Designing a minibinder against arsenate reductase

The target was arsenate reductase from Gammaproteobacteria: MITLYGIPNCDTVKRARQRLDAGNIQYRFHDFRRDGLEPALAQHWLQQLGADTVLNRRGTSWRALPDADKTDLDTARASALIVAHPSIVKRPVFDRDGALRVGFAKGEEDAVLAWLKG

The starting binder had this sequence: EDRFLRELRRLLRREIRRELRRFRRRGGGDEDLTPDSIIRIFASVYREGGERGIEEFLEDVRENFRRLSRFLRRLYRRFRREIRRAYRRYQ

This is the structural model for those sequences.
């Protein structure tokens, strides 16, 4: 089972879905703006990947947060922040049977597709 | 207390609210964008790197959100003088 986590109006997520559809790769799409991210899932991503991999510190959603909310983050505080503001995570995130991969940059598309196929 | 941010809010909030409403009517805007958040973003980015910082930030946004990047660039160009003046006063 492949799950693609993202936001539908993100250009990179749109491109990823188009490529997966064109390659006949079956997946479930999880829109985390509409449906959020469960606290346990956010904590799992942070534990498996690290905050630097999960958080999009260069994006508008992160920069929109007050500085006080972003100071002195541990895993618990980062998880709570993600639950409150799911748009601060990088997208897309691919989950292939528990194995995680983040991103779909143009130079990495073929590698990600190969990884998804196994 | 952030006097630079307060001054930008005083100068720009009403106009940014108007422009954001227009952008949203055309299908733009993310869940986290408000006039206050846009002002916070400009203040933070300008404080970190001035004009060059803004340019780099807008390029980063363009990678994933081309329409949003164009909108934010238009806003920045419109208020560039006010942002620079406020920064010099309250840096």
């Amino acid at each position: 089972m492949i799950t693609l986590y993202g936001i539908p109006n993100c250009d990179t997520v749109k491109r990823a879905r188009q490529r997966l559809d064109a390659g006949n790769i079956q997946y479930r799409f999880h829109d985390f703006r509409r449906d959020g991210l469960e606290p346990a899932l956010a904590q799992h991503w942070l534990q498996q990947l690290g905050a630097d991999t999960v958080l999009n510190r260069r994006g508008t959603s992160w920069r929109a947060l007050p500085d006080a909310d972003k100071t002195d983050l541990d895993t618990a505080r980062a998880s709570a922040l993600i639950v409150a503001h799911p748009s601060i995570v990088k997208r897309p995130v691919f989950d292939r049977d528990g194995a995680l991969r983040v991103g779909f940059a143009k130079g990495e598309e073929d590698a990600v597709l190969a990884w998804l196929k196994g | 207390e952030d006097r630079f941010l307060r001054e930008l809010r005083r100068l720009l909030r009403r106009e940014i609210r108007r422009e954001l409403r227009r952008f949203r009517r055309r299908g733009g805007g993310d869940e986290d964008l408000t006039p206050d958040s846009i002002i916070r973003i400009f203040a933070s980015v300008y404080r970190e790197g001035g004009e060059r910082g803004i340019e780099e930030f807008l390029e980063d946004v363009r990678e994933n959100f081309r329409r949003l990047s164009r909108f934010l660039r238009r806003l920045y160009r419109r208020f560039r003088r006010e942002i620079r003046r406020a920064y010099r006063r309250y840096q």

All structures and binding outcomes here were predicted by computation, and none was measured in an assay.

1. The first candidate carried E31->D + E48->Y + L68->H. Binder E48, in helix 2, formed a salt bridge with target R63, while E31 and L68 only grazed target R33 and T60, respectively. If these substitutions were made, the prediction ran, binding would be compromised. The binder could no longer be placed reliably on the target. Losing the salt bridge may have mattered, but no single change could be blamed.

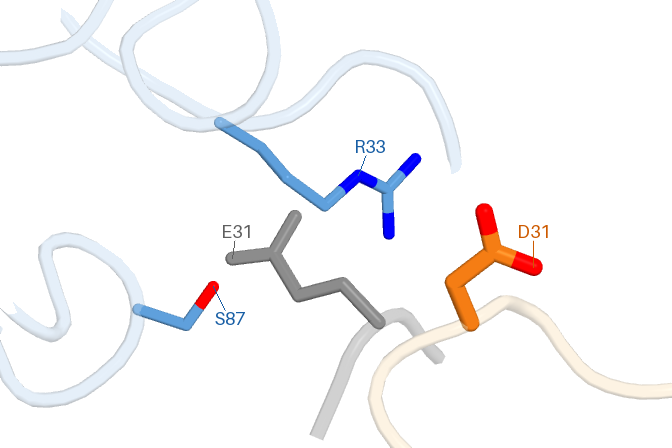
The binder's E31->D substitution, with the old side chain in gray, the new one in orange, and target R33 and S87 in blue. Only one of the repeated predictions is pictured each time, with dashes for its possible hydrogen bonds; a bond that most other predictions lack is treated as absent in the text.

2. Next came R66->G, at the start of helix 4, where the binder's backbone hydrogen-bonded to target D11. Once it was made, the predicted interaction stayed about as it was, and the starting design remained the running best. Glycine kept the same bond, presumably because a backbone contact had no need of the arginine side chain.

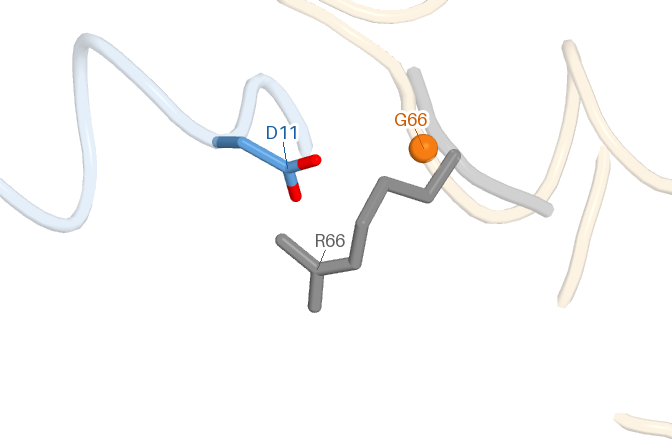
The binder's R66->G substitution beside target D11.

3. E31->G removed a binder loop side chain that brushed target R33. In predicted standing, this candidate roughly matched the running best and was not kept. Glycine made no lasting contact, which suggested that the glutamate contributed little at this stage.

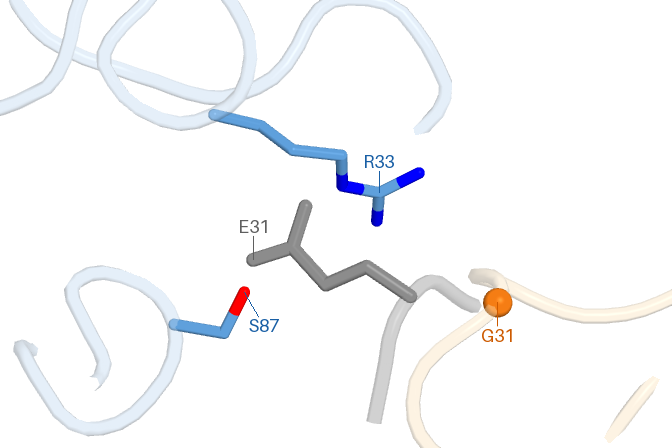
The binder's E31->G substitution with target R33 and S87.

4. N64->D altered a helix 3 residue that rested against target C10, shared a backbone-to-backbone hydrogen bond with target D11 and hydrogen-bonded to target T12. With this substitution, binding was expected to improve, and the candidate became the running best. Aspartate kept all those contacts, so they did not explain the gain. Possibly a negative charge on a side chain of nearly the same shape suited the neighborhood of target R91.

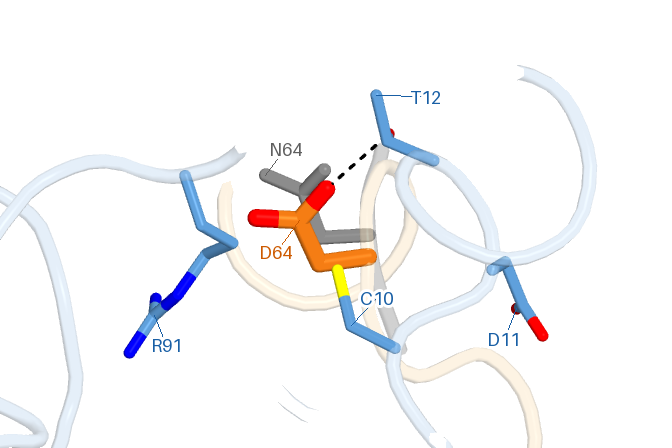
The binder's N64->D substitution among target C10, D11, T12 and R91.

5. D64->Y + L72->T replaced that aspartate, seated against target C10, D11 and T12, and a helix 4 leucine that skimmed target T60. Once both were made, the modelled interaction was undermined. Tyrosine kept the backbone bond and lay against target C10 and R91, but lost the hydrogen bond to target T12, while threonine had no steady partner. A small acid probably fitted better than a bulky ring, although the second substitution may have contributed.

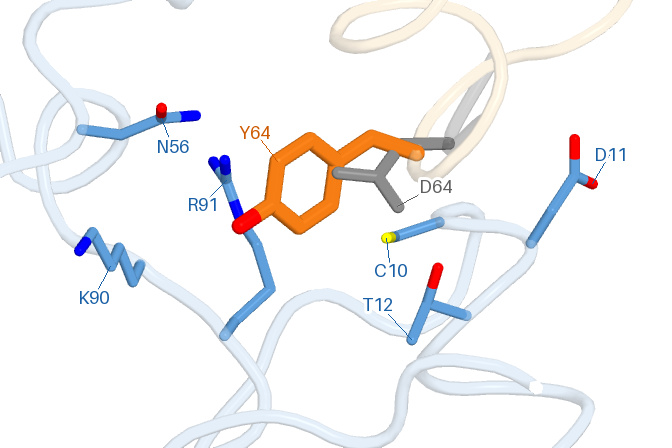
The binder's D64->Y substitution with target C10, D11, T12, N56, K90 and R91.

6. I41->V + V45->Q changed helix 2, where the isoleucine lay across target T60, R63 and A64 and the valine leaned on target R63. This pair was predicted to underperform the running best. The shorter binder V41 no longer reached target T60. Binder Q45 hydrogen-bonded to target R63, whose salt bridge moved from binder E48 to binder D60, and binder E63 paired with target R58. The new polar contacts apparently failed to make up for what was lost.

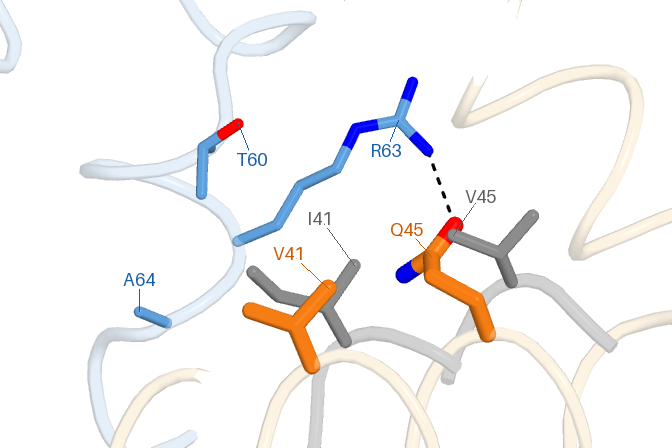
The binder's I41->V + V45->Q substitutions facing target T60, R63 and A64.

7. E31->K + E63->Q + D64->Y removed three binder acids. The first grazed target R33, the second bonded through its backbone to target T12, and the third engaged target C10, D11 and T12. If these changes were made, binding would probably be severely compromised. No dependable bound arrangement emerged. Tyrosine had still allowed one in candidate 5, so the further shift toward positive charge may have been unwelcome on this arginine-rich surface.

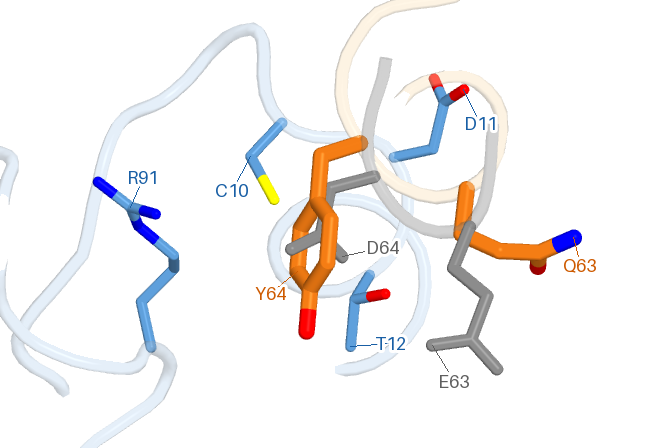
The binder's E63->Q + D64->Y substitutions with target C10, D11, T12 and R91.

8. R40->H + L72->Y replaced an arginine that hydrogen-bonded to the backbone of target A64 and the leucine at the edge of target T60. With both in place, the computed interaction was weakened. Tyrosine settled against target T60, but histidine only brushed target R63, A64 and L65. Giving up the hydrogen bond without firm packing at binder position 40 was a plausible cause, though it was not tested alone.

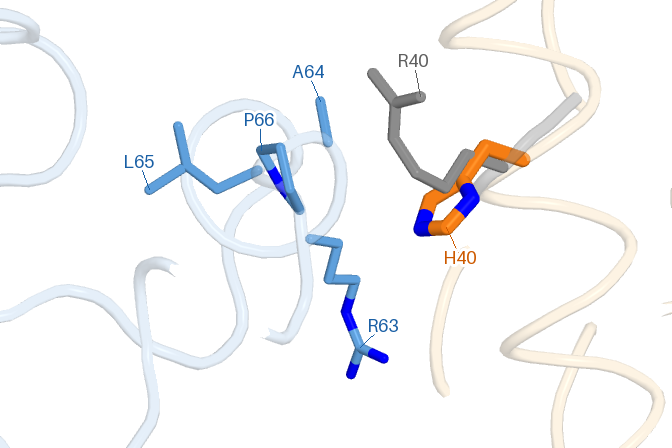
The binder's R40->H substitution near target R63, A64, L65 and P66.

9. D32->G changed a binder loop residue that had initially hydrogen-bonded to target S61 but by now merely skimmed target S87. The candidate stood about level with the running best in the predictions and was set aside. Glycine had no stable contact, while binder E31 gained a hydrogen bond to target N9 and a salt bridge to target R33. The loop seemed able to rearrange at little cost or benefit.

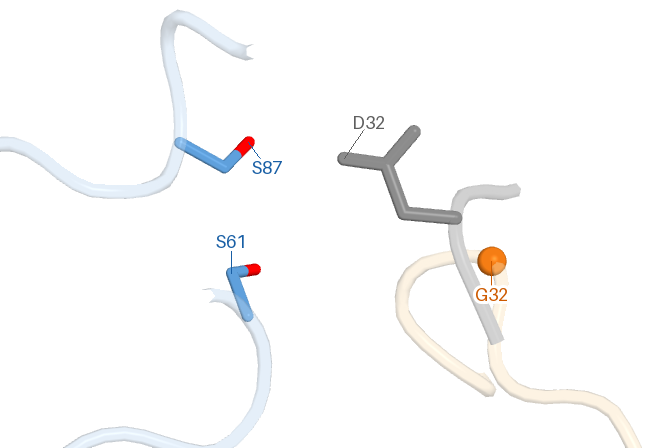
The binder's D32->G substitution with target S61 and S87.

10. R62->K + F65->N exchanged an arginine that lightly touched target D11 and a phenylalanine that covered target N9 and C10. If both were made, binding would probably be little affected, so neither was carried forward. Both new residues only grazed target D11, and binder D64 lost its hydrogen bond to target T12. The contacts did not explain this tolerance, but neither the ring nor that bond appeared indispensable.

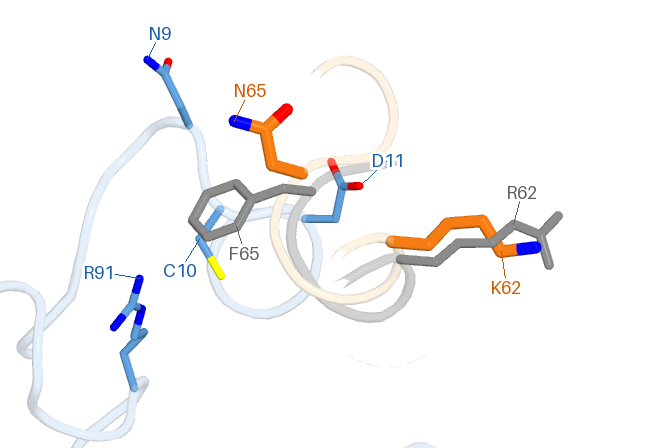
The binder's R62->K + F65->N substitutions with target N9, C10, D11 and R91.

11. F57->A cut back a helix 3 ring that pressed against target T60 and R63. Once it was made, the predicted interaction was undermined. Alanine scarcely reached target R63, although binder D60 gained a salt bridge to that arginine. A methyl group probably left too little nonpolar surface against this patch.

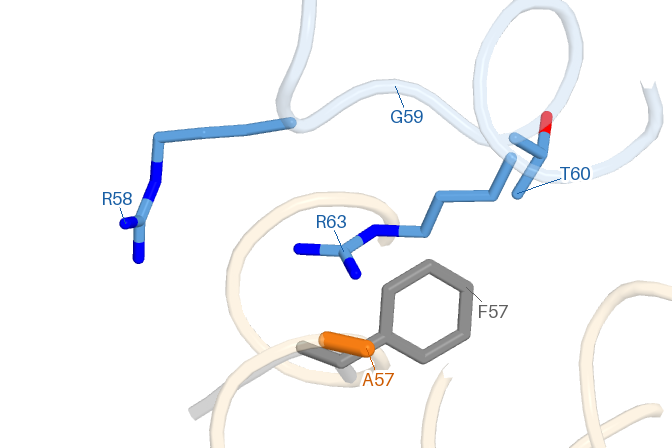
The binder's F57->A substitution opposite target R58, G59, T60 and R63.

12. G29->D + F57->L + A86->T changed the same ring, along with a loop glycine and a helix 4 alanine that had no steady target contacts. The set was predicted to outperform the running best and took its place. Binder D29 formed a salt bridge with target R33, binder L57 kept the packing against target R63, and binder T86 stayed uninvolved. Binder E31 now hydrogen-bonded to target T60 and S61, and binder L33 met target T60, while binder F65 slipped off target N9. A better-engaged loop was a likely reason, but the credit could not be divided.

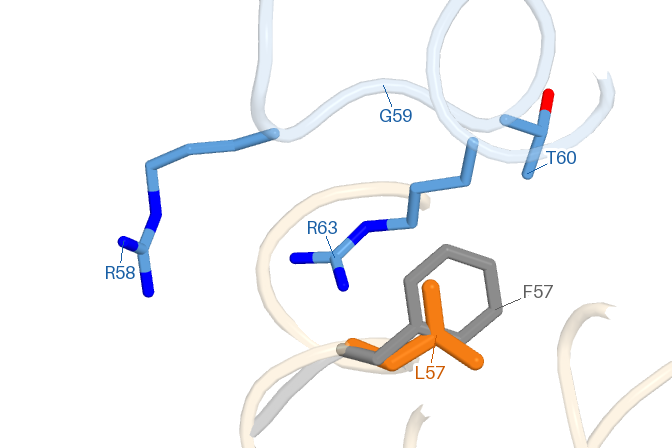
The binder's F57->L substitution opposite target R58, G59, T60 and R63.

13. R40->F replaced the arginine that bonded to the backbone of target A64. With this substitution, binding was expected to improve, and the candidate became the running best. Phenylalanine lay against target A64 instead. Covering that small nonpolar residue with a broad, hydrophobic ring was apparently worth more than the hydrogen bond, whereas the smaller, more polar histidine had hardly made contact.

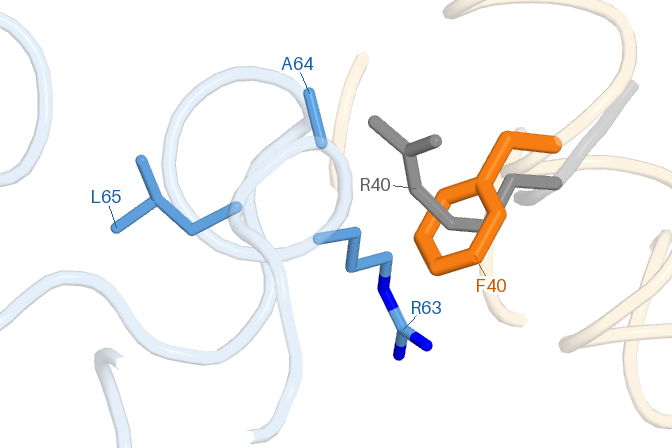
The binder's R40->F substitution beside target R63, A64 and L65.

14. L33->F enlarged the binder loop residue resting on target T60. Once it was made, the modelled interaction was greatly weakened. The ring still touched that threonine, but binder E31 lost its hydrogen bond to it, and binder D64 lost a salt bridge it had by then formed with target R91. The extra bulk probably nudged the binder out of its close fit.

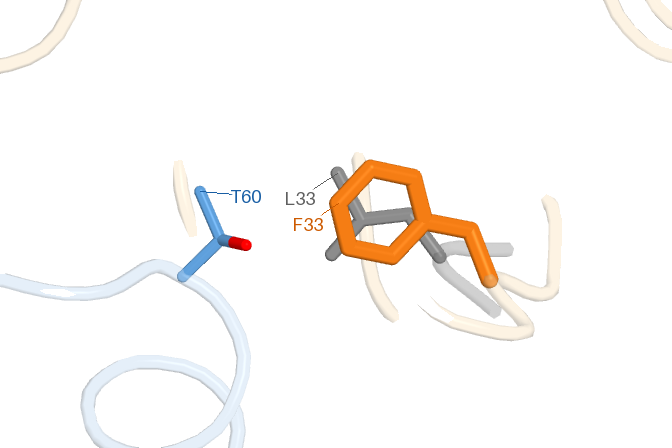
The binder's L33->F substitution against target T60.

15. R9->K + D30->A altered a helix 1 residue and a loop residue, neither in steady contact with the target. In predicted standing, the pair surpassed the running best, and both were carried forward. The new residues made no lasting contacts either, so the interface offered no explanation. An indirect effect on the binder's fold or loop was possible.

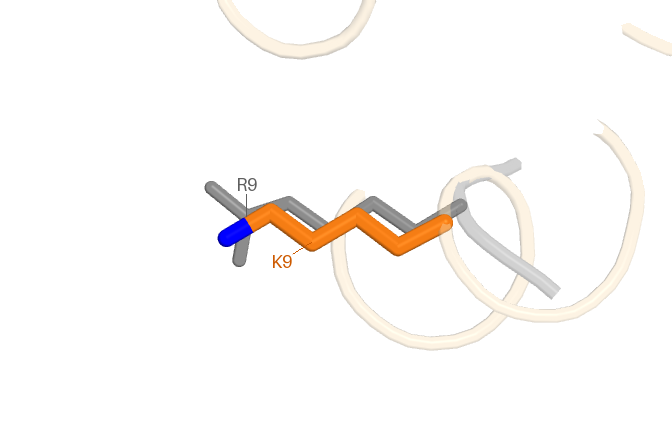
The binder's R9->K substitution, with no target residue close enough to be drawn.

16. I41->Q + D60->Y + V61->Q followed. The isoleucine spanned target T60, R63 and A64, the aspartate lay against target R58 and formed a salt bridge with target R63, and the valine grazed target T60. If all three were made, binding would probably be badly compromised. Both glutamines hydrogen-bonded to target T60 and tyrosine to target N56, among other added contacts, but binder D60's salt bridge and binder E31's bond to target T60 were gone. Burying polar groups and losing the charge pair may have cost more than the new bonds returned.

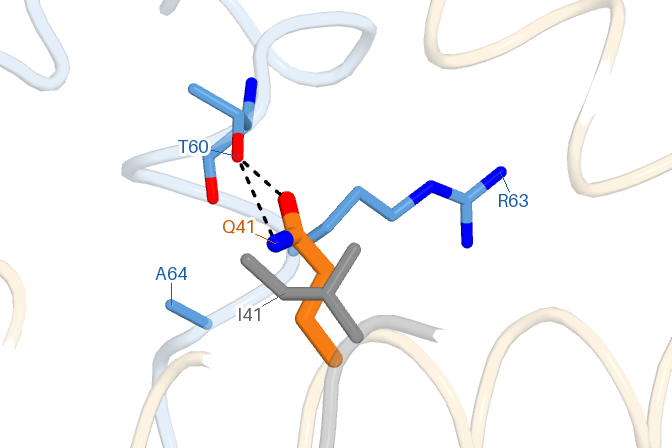
The binder's I41->Q substitution with target T60, R63 and A64.

17. F40->R + I41->V + E63->L changed the ring on target A64, the isoleucine across target T60, R63 and A64, and the glutamate whose backbone bonded to target T12. Once these were made, the computed interaction was sharply undermined. Arginine regained its bond to target A64 and leucine kept the backbone bond, but valine again fell short of target T60. Undoing the gain of candidate 13 probably contributed, perhaps alongside thinner packing and the loss of an acid.

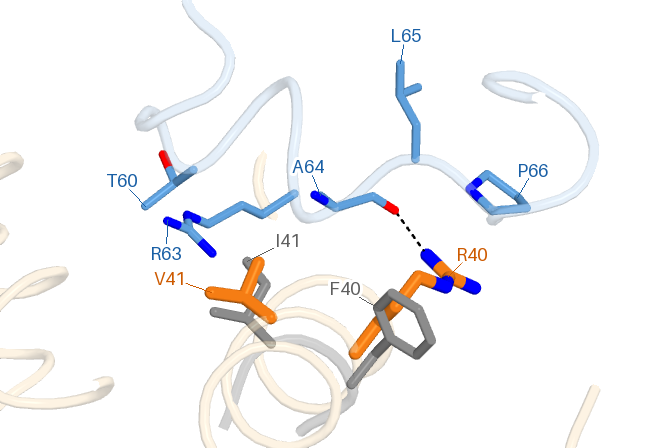
The binder's F40->R + I41->V substitutions with target T60, R63, A64, L65 and P66.

18. L57->Y replaced the leucine leaning on target R63. This candidate was predicted to fall below the running best. Tyrosine kept that packing and hydrogen-bonded to target T60, while binder E31 lost its own bond there. Its hydroxyl may have displaced the loop's contact, trading one bond for another in a poorer fit.

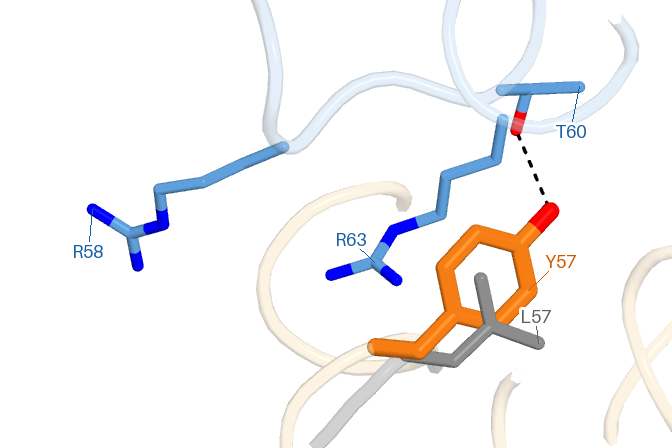
The binder's L57->Y substitution near target R58, T60 and R63.

19. S37->R + D64->T changed a helix 2 serine that brushed target A64 and the aspartate engaging target C10, D11, T12 and R91. If both were made, binding would probably suffer. Arginine settled onto target A64, but threonine kept only the contacts with target C10 and D11, and binder R66 came close to the like-charged target K106. Losing the aspartate's salt bridge and hydrogen bond was a likely cause, though not an isolated one.

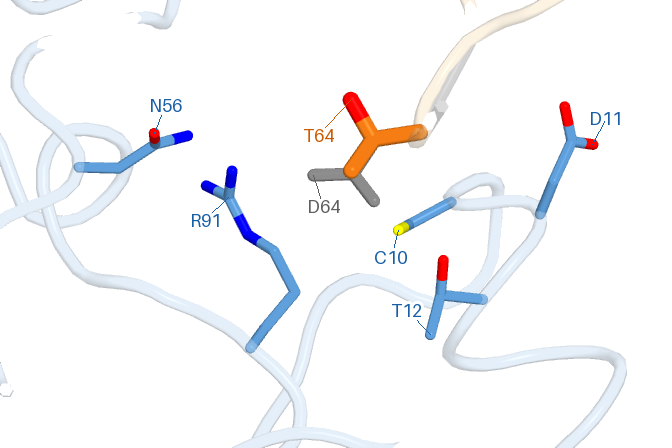
The binder's D64->T substitution among target C10, D11, T12, N56 and R91.

The best design overall was candidate 15, which carried R9->K + G29->D + D30->A + R40->F + F57->L + N64->D + A86->T. It was predicted to bind far better than the starting design, with a confidently modelled interface.

Its sequence was: EDRFLRELKRLLRREIRRELRRFRRRGGDAEDLTPDSIIFIFASVYREGGERGIEELLEDVREDFRRLSRFLRRLYRRFRREIRRTYRRYQ

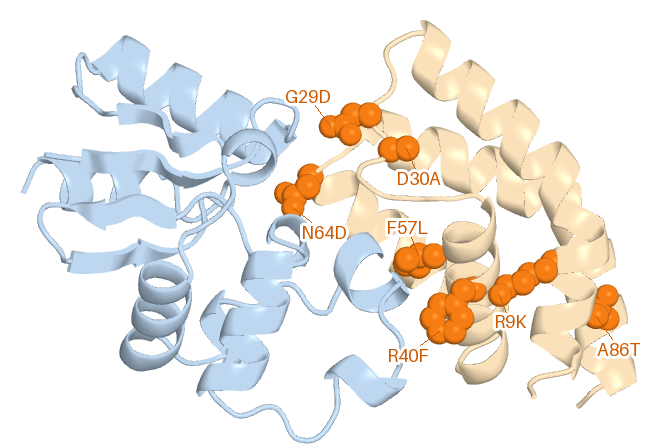
The whole final complex, with the target in pale blue, the binder in pale orange, and side chains that differ from the start as orange spheres.

The predictions favored a binder that met this target's arginines with acids: binder D29 for target R33, binder D60 for target R63, and binder D64 for target R91. Of these, only D64 was shown to help on its own. It also held target C10, D11 and T12, flanked by backbone hydrogen bonds from binder positions 63 and 66 that survived changes of side chain. Binder F65 covered target N9 and C10 but seemed replaceable.

Over target T60, R63 and A64, the predictions favored nonpolar side chains of well-matched size: phenylalanine at binder position 40, isoleucine at 41, and leucine at 33 and 57, leaving room for binder E31 to hydrogen-bond to target T60. They disfavored phenylalanine at binder position 33 and alanine or tyrosine at 57. On the weaker evidence of combined substitutions, they also argued against a shorter or polar residue at binder position 41 and against giving up the acids at 60 and 64, even in exchange for new contacts.